The target is acetyl-CoA synthetase from Streptomyces, possibly a single domain of it: MTPSSSPRGTTTATPSSGCVAGSATVTHSSGDASVESLCVRSGTTVTVVLEPRSQGSWPQPRSSNPMLALVASSVADGKGGLRVTVRAARIGAASVTWGPENAPLFTLRLSVAAYPVQ

The starting binder is a nanobody, numbered sequentially along its chain: QVQLQESGGGLVQPGSSLRLSCAASGFDFSESSLHWVRQAPGKGPEWVSIIDGSDGDTNYATSVKGRFSISRDNPSKTLYLQMNSLRPEDSAVYYCARIYVLAIIGDGHNIKFKYRGQGTQVTVSS

Computed backbone of the complex, before any changes:
């Protein structure tokens, strides 16, 4: 769903879109739900913090659409955790997935919406 | 099974210090990122501080940076918030928390909690 209808005007009738802008941090542990969904505005940087897991380090992530959701960096913390930066560049939907395609360890589903006028 | 219990709040004068404690159980404390969040009456929650589970790095909201200090003691599974130079605008219920999603846009704080405690009241009154 696109929460904003006006790219240049003031959108006063939309009290909450549920989509975040600017920057957001998602924190995931291996015991959490394996899928997290987040609605963001275009231009948002999403930091994904993967806390150390008992069964080895986190694999490198894959974006289903790098033009929309670009994995800009993926840095191990030296203790088994992983810190990943994703840039939400274009309107649409994409997933960022860690682990095998047939059995992902974690999937972040991003919905990227137009940036609202503040 | 997860439990977070805050304590150490009270009524103090501006300029005073307080140390909040949060007793934690039911999760891997030393590997978890932990936060302080506060909520004043009639306002939404405001993120205050994080101590990162991976490397122990800390960060603070601009409103408290330089005055507040987050720390933890892994053996006792206790999270702390040292609050110095308290101001009336610091009055709130303070929660320790585990957070799934944090986004801050100007004055807006969007927080999806994983867990939080019952809170401890801090009142700074001149």
């Amino acid at each position: 769903m696109t929460p904003s209808s006006s790219p240049r005007g003031t959108t006063t009738a939309t009290p909450s879109s549920g989509c975040v802008a600017g920057s957001a941090t998602v924190t995931h542990s291996s015991g959490d739900a394996s899928v997290e969904s987040l609605c963001v505005r275009s231009g948002t940087t999403v930091t994904v913090v993967l806390e150390p897991r008992s069964q080895g380090s986190w694999p490198q992530p894959r974006s289903s659409n790098p033009m929309l959701a670009l994995v800009a960096s993926s840095v191990a913390d030296g203790k088994g955790g992983l810190r990943v930066t994703v840039r939400a560049a274009r309107i649409g939907a994409a997933s960022v997935t860690w682990g095998p395609e047939n059995a992902p360890l974690f999937t972040l589903r991003l919905s990227v919406a137009a940036y609202p006028v503040q | 099974q997860v439990q977070l219990q805050e304590s150490g709040g009270g009524l103090v004068q501006p300029g005073s210090s307080l140390r909040l404690s949060c007793a934690a159980s039911g999760f891997d404390f030393s590997e978890s990122s932990l936060h302080w969040v506060r909520q004043a009456p009639g306002k939404g929650p405001e993120w205050v501080s994080i101590i990162d589970g991976s490397d122990g790095d800390t960060n603070y909201a601009t409103s408290v940076k330089g005055r507040f200090s987050i720390s933890r003691d892994n053996p006792s599974k206790t999270l702390y918030l040292q609050m110095n130079s308290l101001r009336p605008e610091d009055s709130a219920v303070y929660y320790c928390a585990r957070i799934y999603v944090l986004a801050i846009i100007g004055d807006g704080h969007n927080i999806k909690f994983k867990y939080r405690g019952q809170g401890t009241q801090v009142t700074v009154s001149s």

All structures and outcomes here come from comparing computer predictions of the interface, and none has been measured.

What happens if the binder takes V101I and H109Y together in its CDR3 loop? V101 rests against target L38, while H109 has no lasting contact with the target.

Result: The pair is predicted to improve binding and becomes the working design. I101 touches target E36 as well as L38, and Y109 stays uninvolved. As the pose adjusts, binder I104 gains a backbone hydrogen bond to target S23, and binder I105 leaves target A21. Isoleucine's extra methyl group may fill space better, but neither mutation can be credited alone.

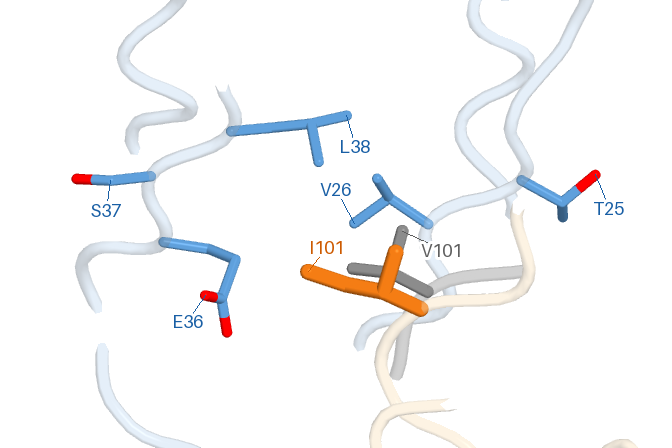
V101I near target E36 and L38, with the old side chain gray, the new one orange and target residues blue. Each close-up shows one of several predicted models, with close polar atoms joined by dashes; the text follows the consensus of the predictions, so the two can differ.

How does S33E fare in CDR1? Binder S33 hydrogen-bonds to target E51 through both backbone and side chain.

Result: Predicted affinity falls sharply, and the binder can no longer be placed reliably. Glutamate probably sacrifices the hydroxyl's bond while bringing a negative charge up against another.

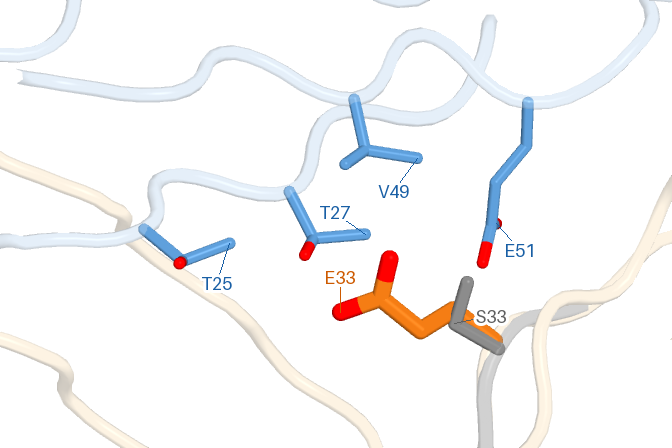
S33E laid onto the earlier design's pose, near target T27 and E51.

What about K114H in CDR3? The binder's lysine lies against target D32 and forms a salt bridge with it.

Result: This variant scores far below the working design, with no dependable binding pose. Histidine is shorter and mostly uncharged, so it likely cannot sustain the salt bridge.

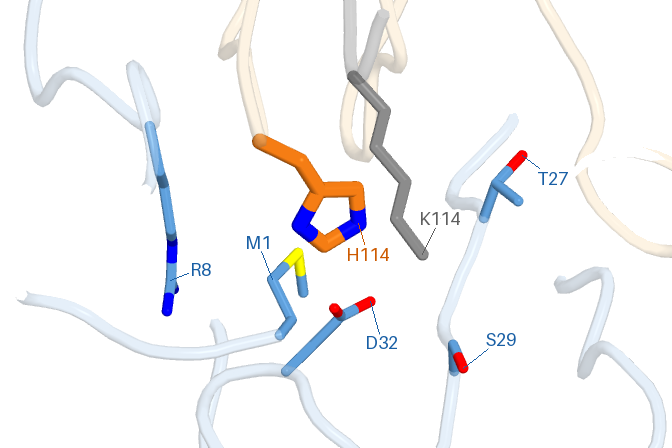
K114H near target S29 and D32.

What follows from combining S54H in CDR2 with I101M? Binder S54 touches target D77, and binder I101 touches target E36 and L38.

Result: The combination is predicted to be strongly deleterious. In a shifted pose, H54 reaches target L82 and R83 as well as D77, while M101 keeps only L38. Histidine may crowd its site, or flexible methionine may fit less snugly; the two effects cannot be separated.

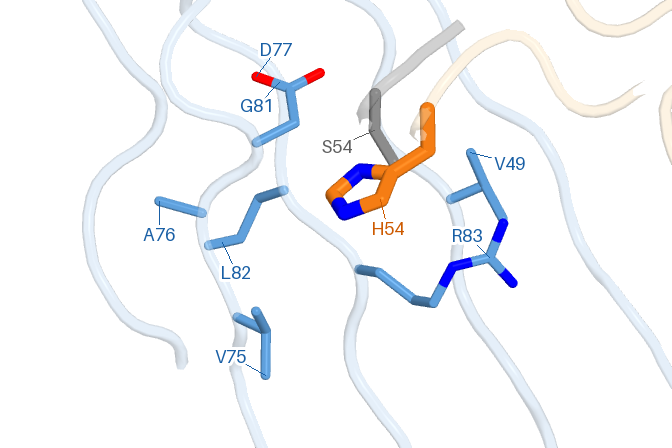
S54H near target D77, L82 and R83.

What does Y100I do in CDR3? Binder Y100 shares a backbone hydrogen bond with T27, in a target strand, and leans on target D32.

Result: The variant comes out ahead in the prediction and is carried forward. I100 keeps the backbone bond and now meets target E36, while binder E31 loses target P52 as the pose moves. Isoleucine branches at its beta carbon and favors an extended backbone, which may suit pairing with a strand.

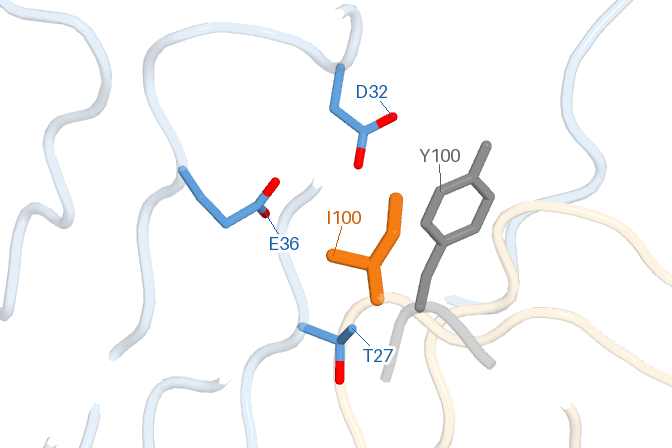
Y100I near target T27, D32 and E36.

Further along CDR3, what is the effect of A103Y? The binder's alanine sits against target V20 and A24.

Result: The mutation is predicted to impair binding severely. Tyrosine keeps both neighbors and adds target L38, but the binder shifts. The ring plausibly displaces the loop from a better fit, so touching more residues need not help.

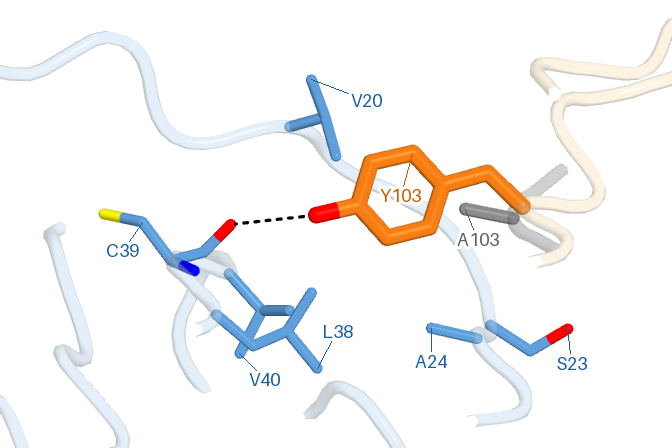
A103Y near target V20, A24 and L38.

What if R98T and I100A are made together? Binder R98 hydrogen-bonds to target S29 and forms a salt bridge with target E51, while binder I100 engages target T27 and E36.

Result: The variant comes out far behind, and the prediction settles on no convincing complex. Threonine cannot replace arginine's charge or reach, and alanine offers little packing surface. Either loss, or both, could be responsible.

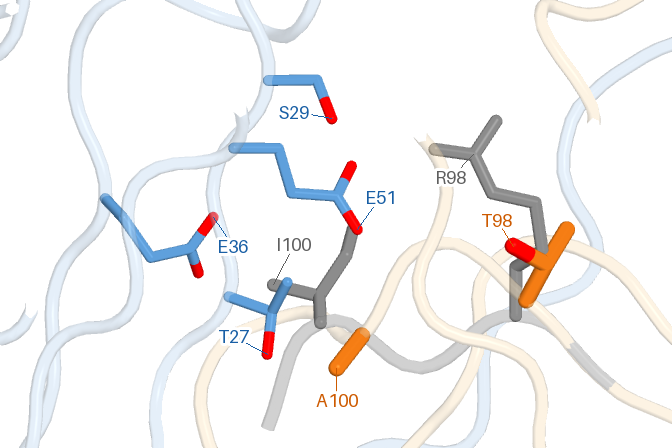
R98T and I100A laid onto the earlier design's pose, near target T27, S29, E36 and E51.

How does exchanging one positive residue for another, K112R, turn out? Binder K112, in CDR3, forms a salt bridge with target E36.

Result: Predicted affinity falls. Arginine keeps the bridge and adds a hydrogen bond to the backbone of target S37, in an altered pose. These contacts do not explain the decline.

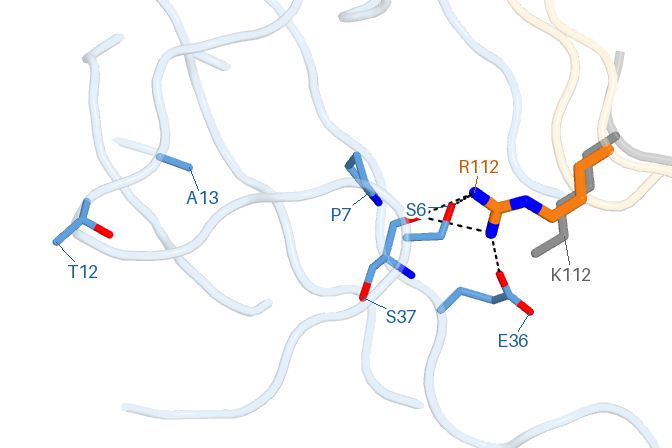
K112R near target E36 and S37.

What does I101H bring? In the working design, I101 nestles against E36 and L38 on a target strand.

Result: The mutation is predicted to be highly deleterious, leaving the binder's placement uncertain. A polar ring is probably a poor substitute for an aliphatic side chain beside the target's leucine.

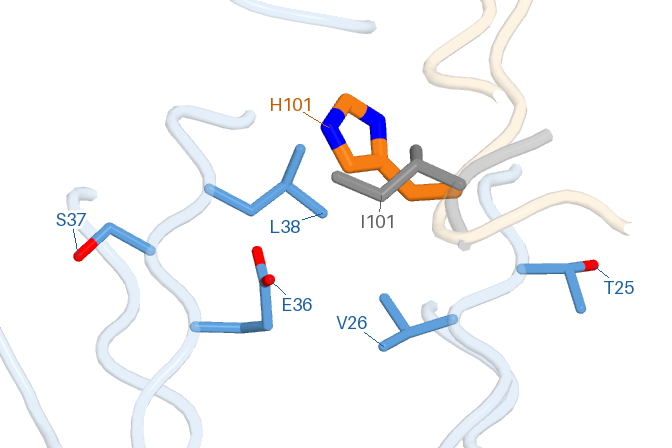
I101H near target V26, E36 and L38.

Back in CDR1, what comes of S32N? Binder S32 only grazes target E51.

Result: This variant scores below the working design. The pose changes, and asparagine brushes target S29 and E51 without engaging either firmly. Such faint contacts offer no clear reason.

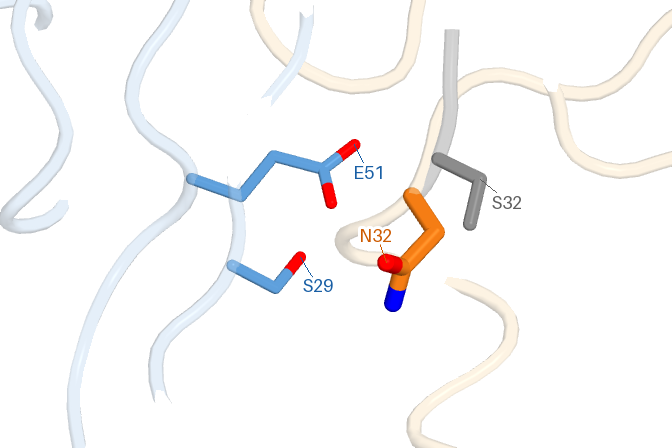
S32N near target S29 and E51.

How does the binder respond to I101F? This puts a hydrophobic ring in place of the isoleucine that touches target E36 and L38.

Result: Predicted affinity drops steeply, and no trustworthy pose emerges. With histidine also faring badly, the site seems to favor a compact aliphatic shape, and hydrophobicity alone appears insufficient.

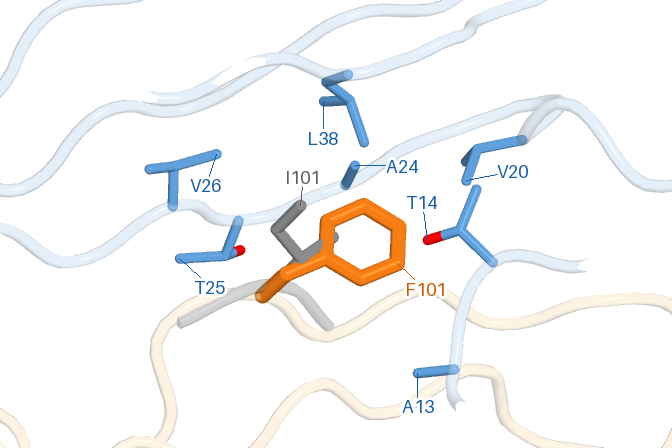
I101F near target V20, V26 and L38.

What happens with I100L and F113I together? Binder I100 bonds to the backbone of target T27 and touches target E36, whereas binder F113, also in CDR3, has no persistent target partner.

Result: The pair is predicted to impair binding. L100 keeps the backbone bond but loses E36. In the shifted pose, binder E31 regains target P52 and binder R98 adds a salt bridge to target D32. Losing beta branching at position 100 may matter, though F113I could equally be the cause.

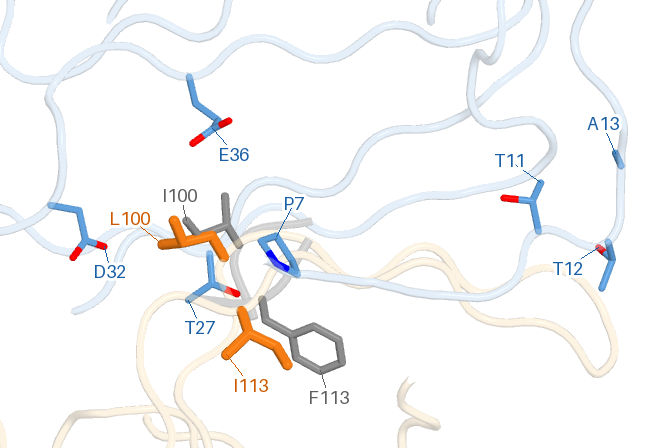
I100L and F113I near target T12, T27, D32 and E36.

And what of F113P by itself, replacing that same phenylalanine, which makes no stable target contact?

Result: The variant lands far behind in the prediction, without a well-defined pose. Proline restricts the backbone and lacks an amide hydrogen, so it may distort the stretch carrying binder K112 and K114. The lost ring may also have supported the loop.

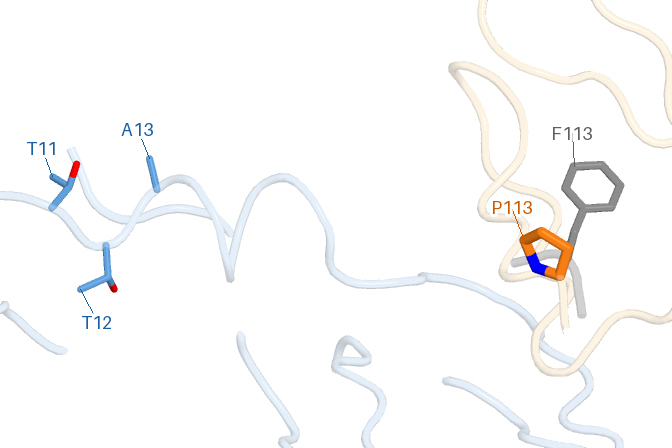
F113P near target T11, T12 and A13.

What is the effect of L102M in CDR3? Binder L102 pairs with T25 in a target strand through a hydrogen bond between their backbones.

Result: The mutation is predicted to be strongly deleterious. The backbone bond survives, although the pose moves. Leucine's shape may help organize the loop, but the contacts leave so large a loss unexplained.

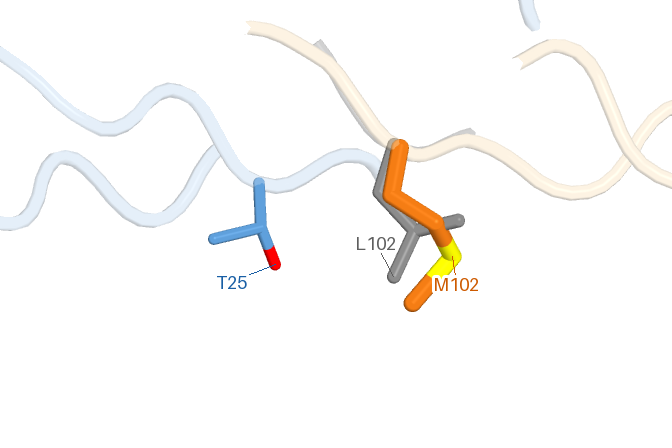
L102M beside target T25.

How does I104E, also in CDR3, fare? In the current working design, I104 only skims target V20, A21 and S23.

Result: Predicted affinity rises, and this variant becomes the working design. E104 makes backbone hydrogen bonds with the backbones of target A21 and S23. With the accompanying shift, binder R98 loses its bond to target S29 and binder I101 leaves target E36. Glutamate forms no salt bridge, so it may help indirectly, tolerating solvent while the backbone settles against the target.

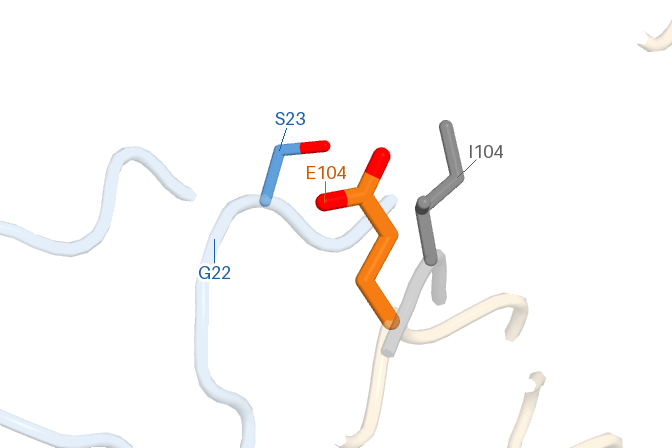
I104E near target G22 and S23.

What if I100R is combined with E104L? Binder I100 pairs with target T27 and touches target E36, while binder E104 pairs with target A21 and S23.

Result: The combination is predicted to be neutral, so the working design stays. R100 keeps the earlier contacts, adds salt bridges to target D32 and E36, and hydrogen-bonds to target H28 and the backbones of T27 and A33. L104 keeps S23 but loses A21. As the pose shifts, binder R98 and I101 regain target S29 and E36 respectively, and binder K114 bonds to the backbone of target T27. The mutations may offset each other, or the cost of stripping water from arginine may cancel its new bonds.

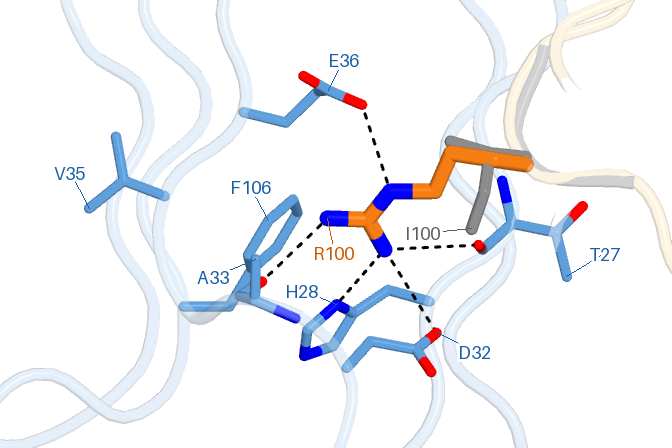
I100R, with the old binder laid onto the new pose, near target T27, H28, D32 and E36.

The best design overall carries Y100I, V101I, I104E and H109Y, and scores far above the start with a confidently predicted interface: QVQLQESGGGLVQPGSSLRLSCAASGFDFSESSLHWVRQAPGKGPEWVSIIDGSDGDTNYATSVKGRFSISRDNPSKTLYLQMNSLRPEDSAVYYCARIIILAEIGDGYNIKFKYRGQGTQVTVSS

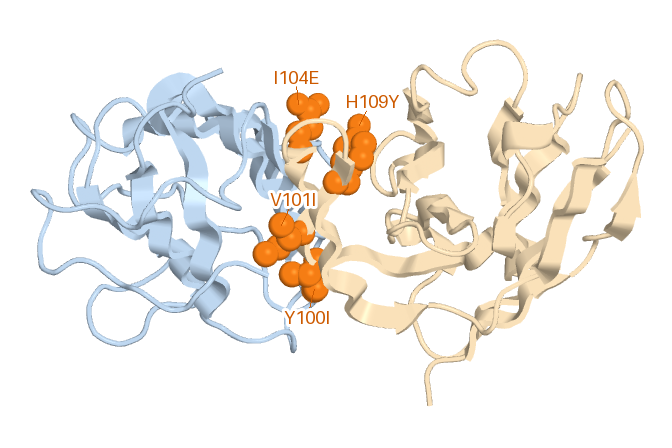
The final complex, with the target pale blue, the binder pale orange and side chains that differ from the start as orange spheres.

What, then, does this target want from a binder? The predictions favor an extended CDR3 whose backbone pairs with the target's: binder position 100 with T27, 102 with T25, and 104 with A21 and S23. Along that stretch they favor isoleucine at 100 against target E36, a compact branched side chain at 101 against target L38, leucine at 102, a small residue at 103 against target V20, and glutamate at 104.

Around this core, the favored design matches charges: binder R98 with target E51, binder K112 with target E36, and binder K114 with target D32. Binder D52 also pairs with target R83, though no variant tests it. Small serines at binder positions 33 and 54 meet target E51 and D77.

The predictions argue against rings at binder positions 101 and 103, an acid at 33, histidine at 114 and proline at 113. Even the mild-looking L102M, K112R and S32N lower predicted affinity, and added contacts alone are no assurance of a better design.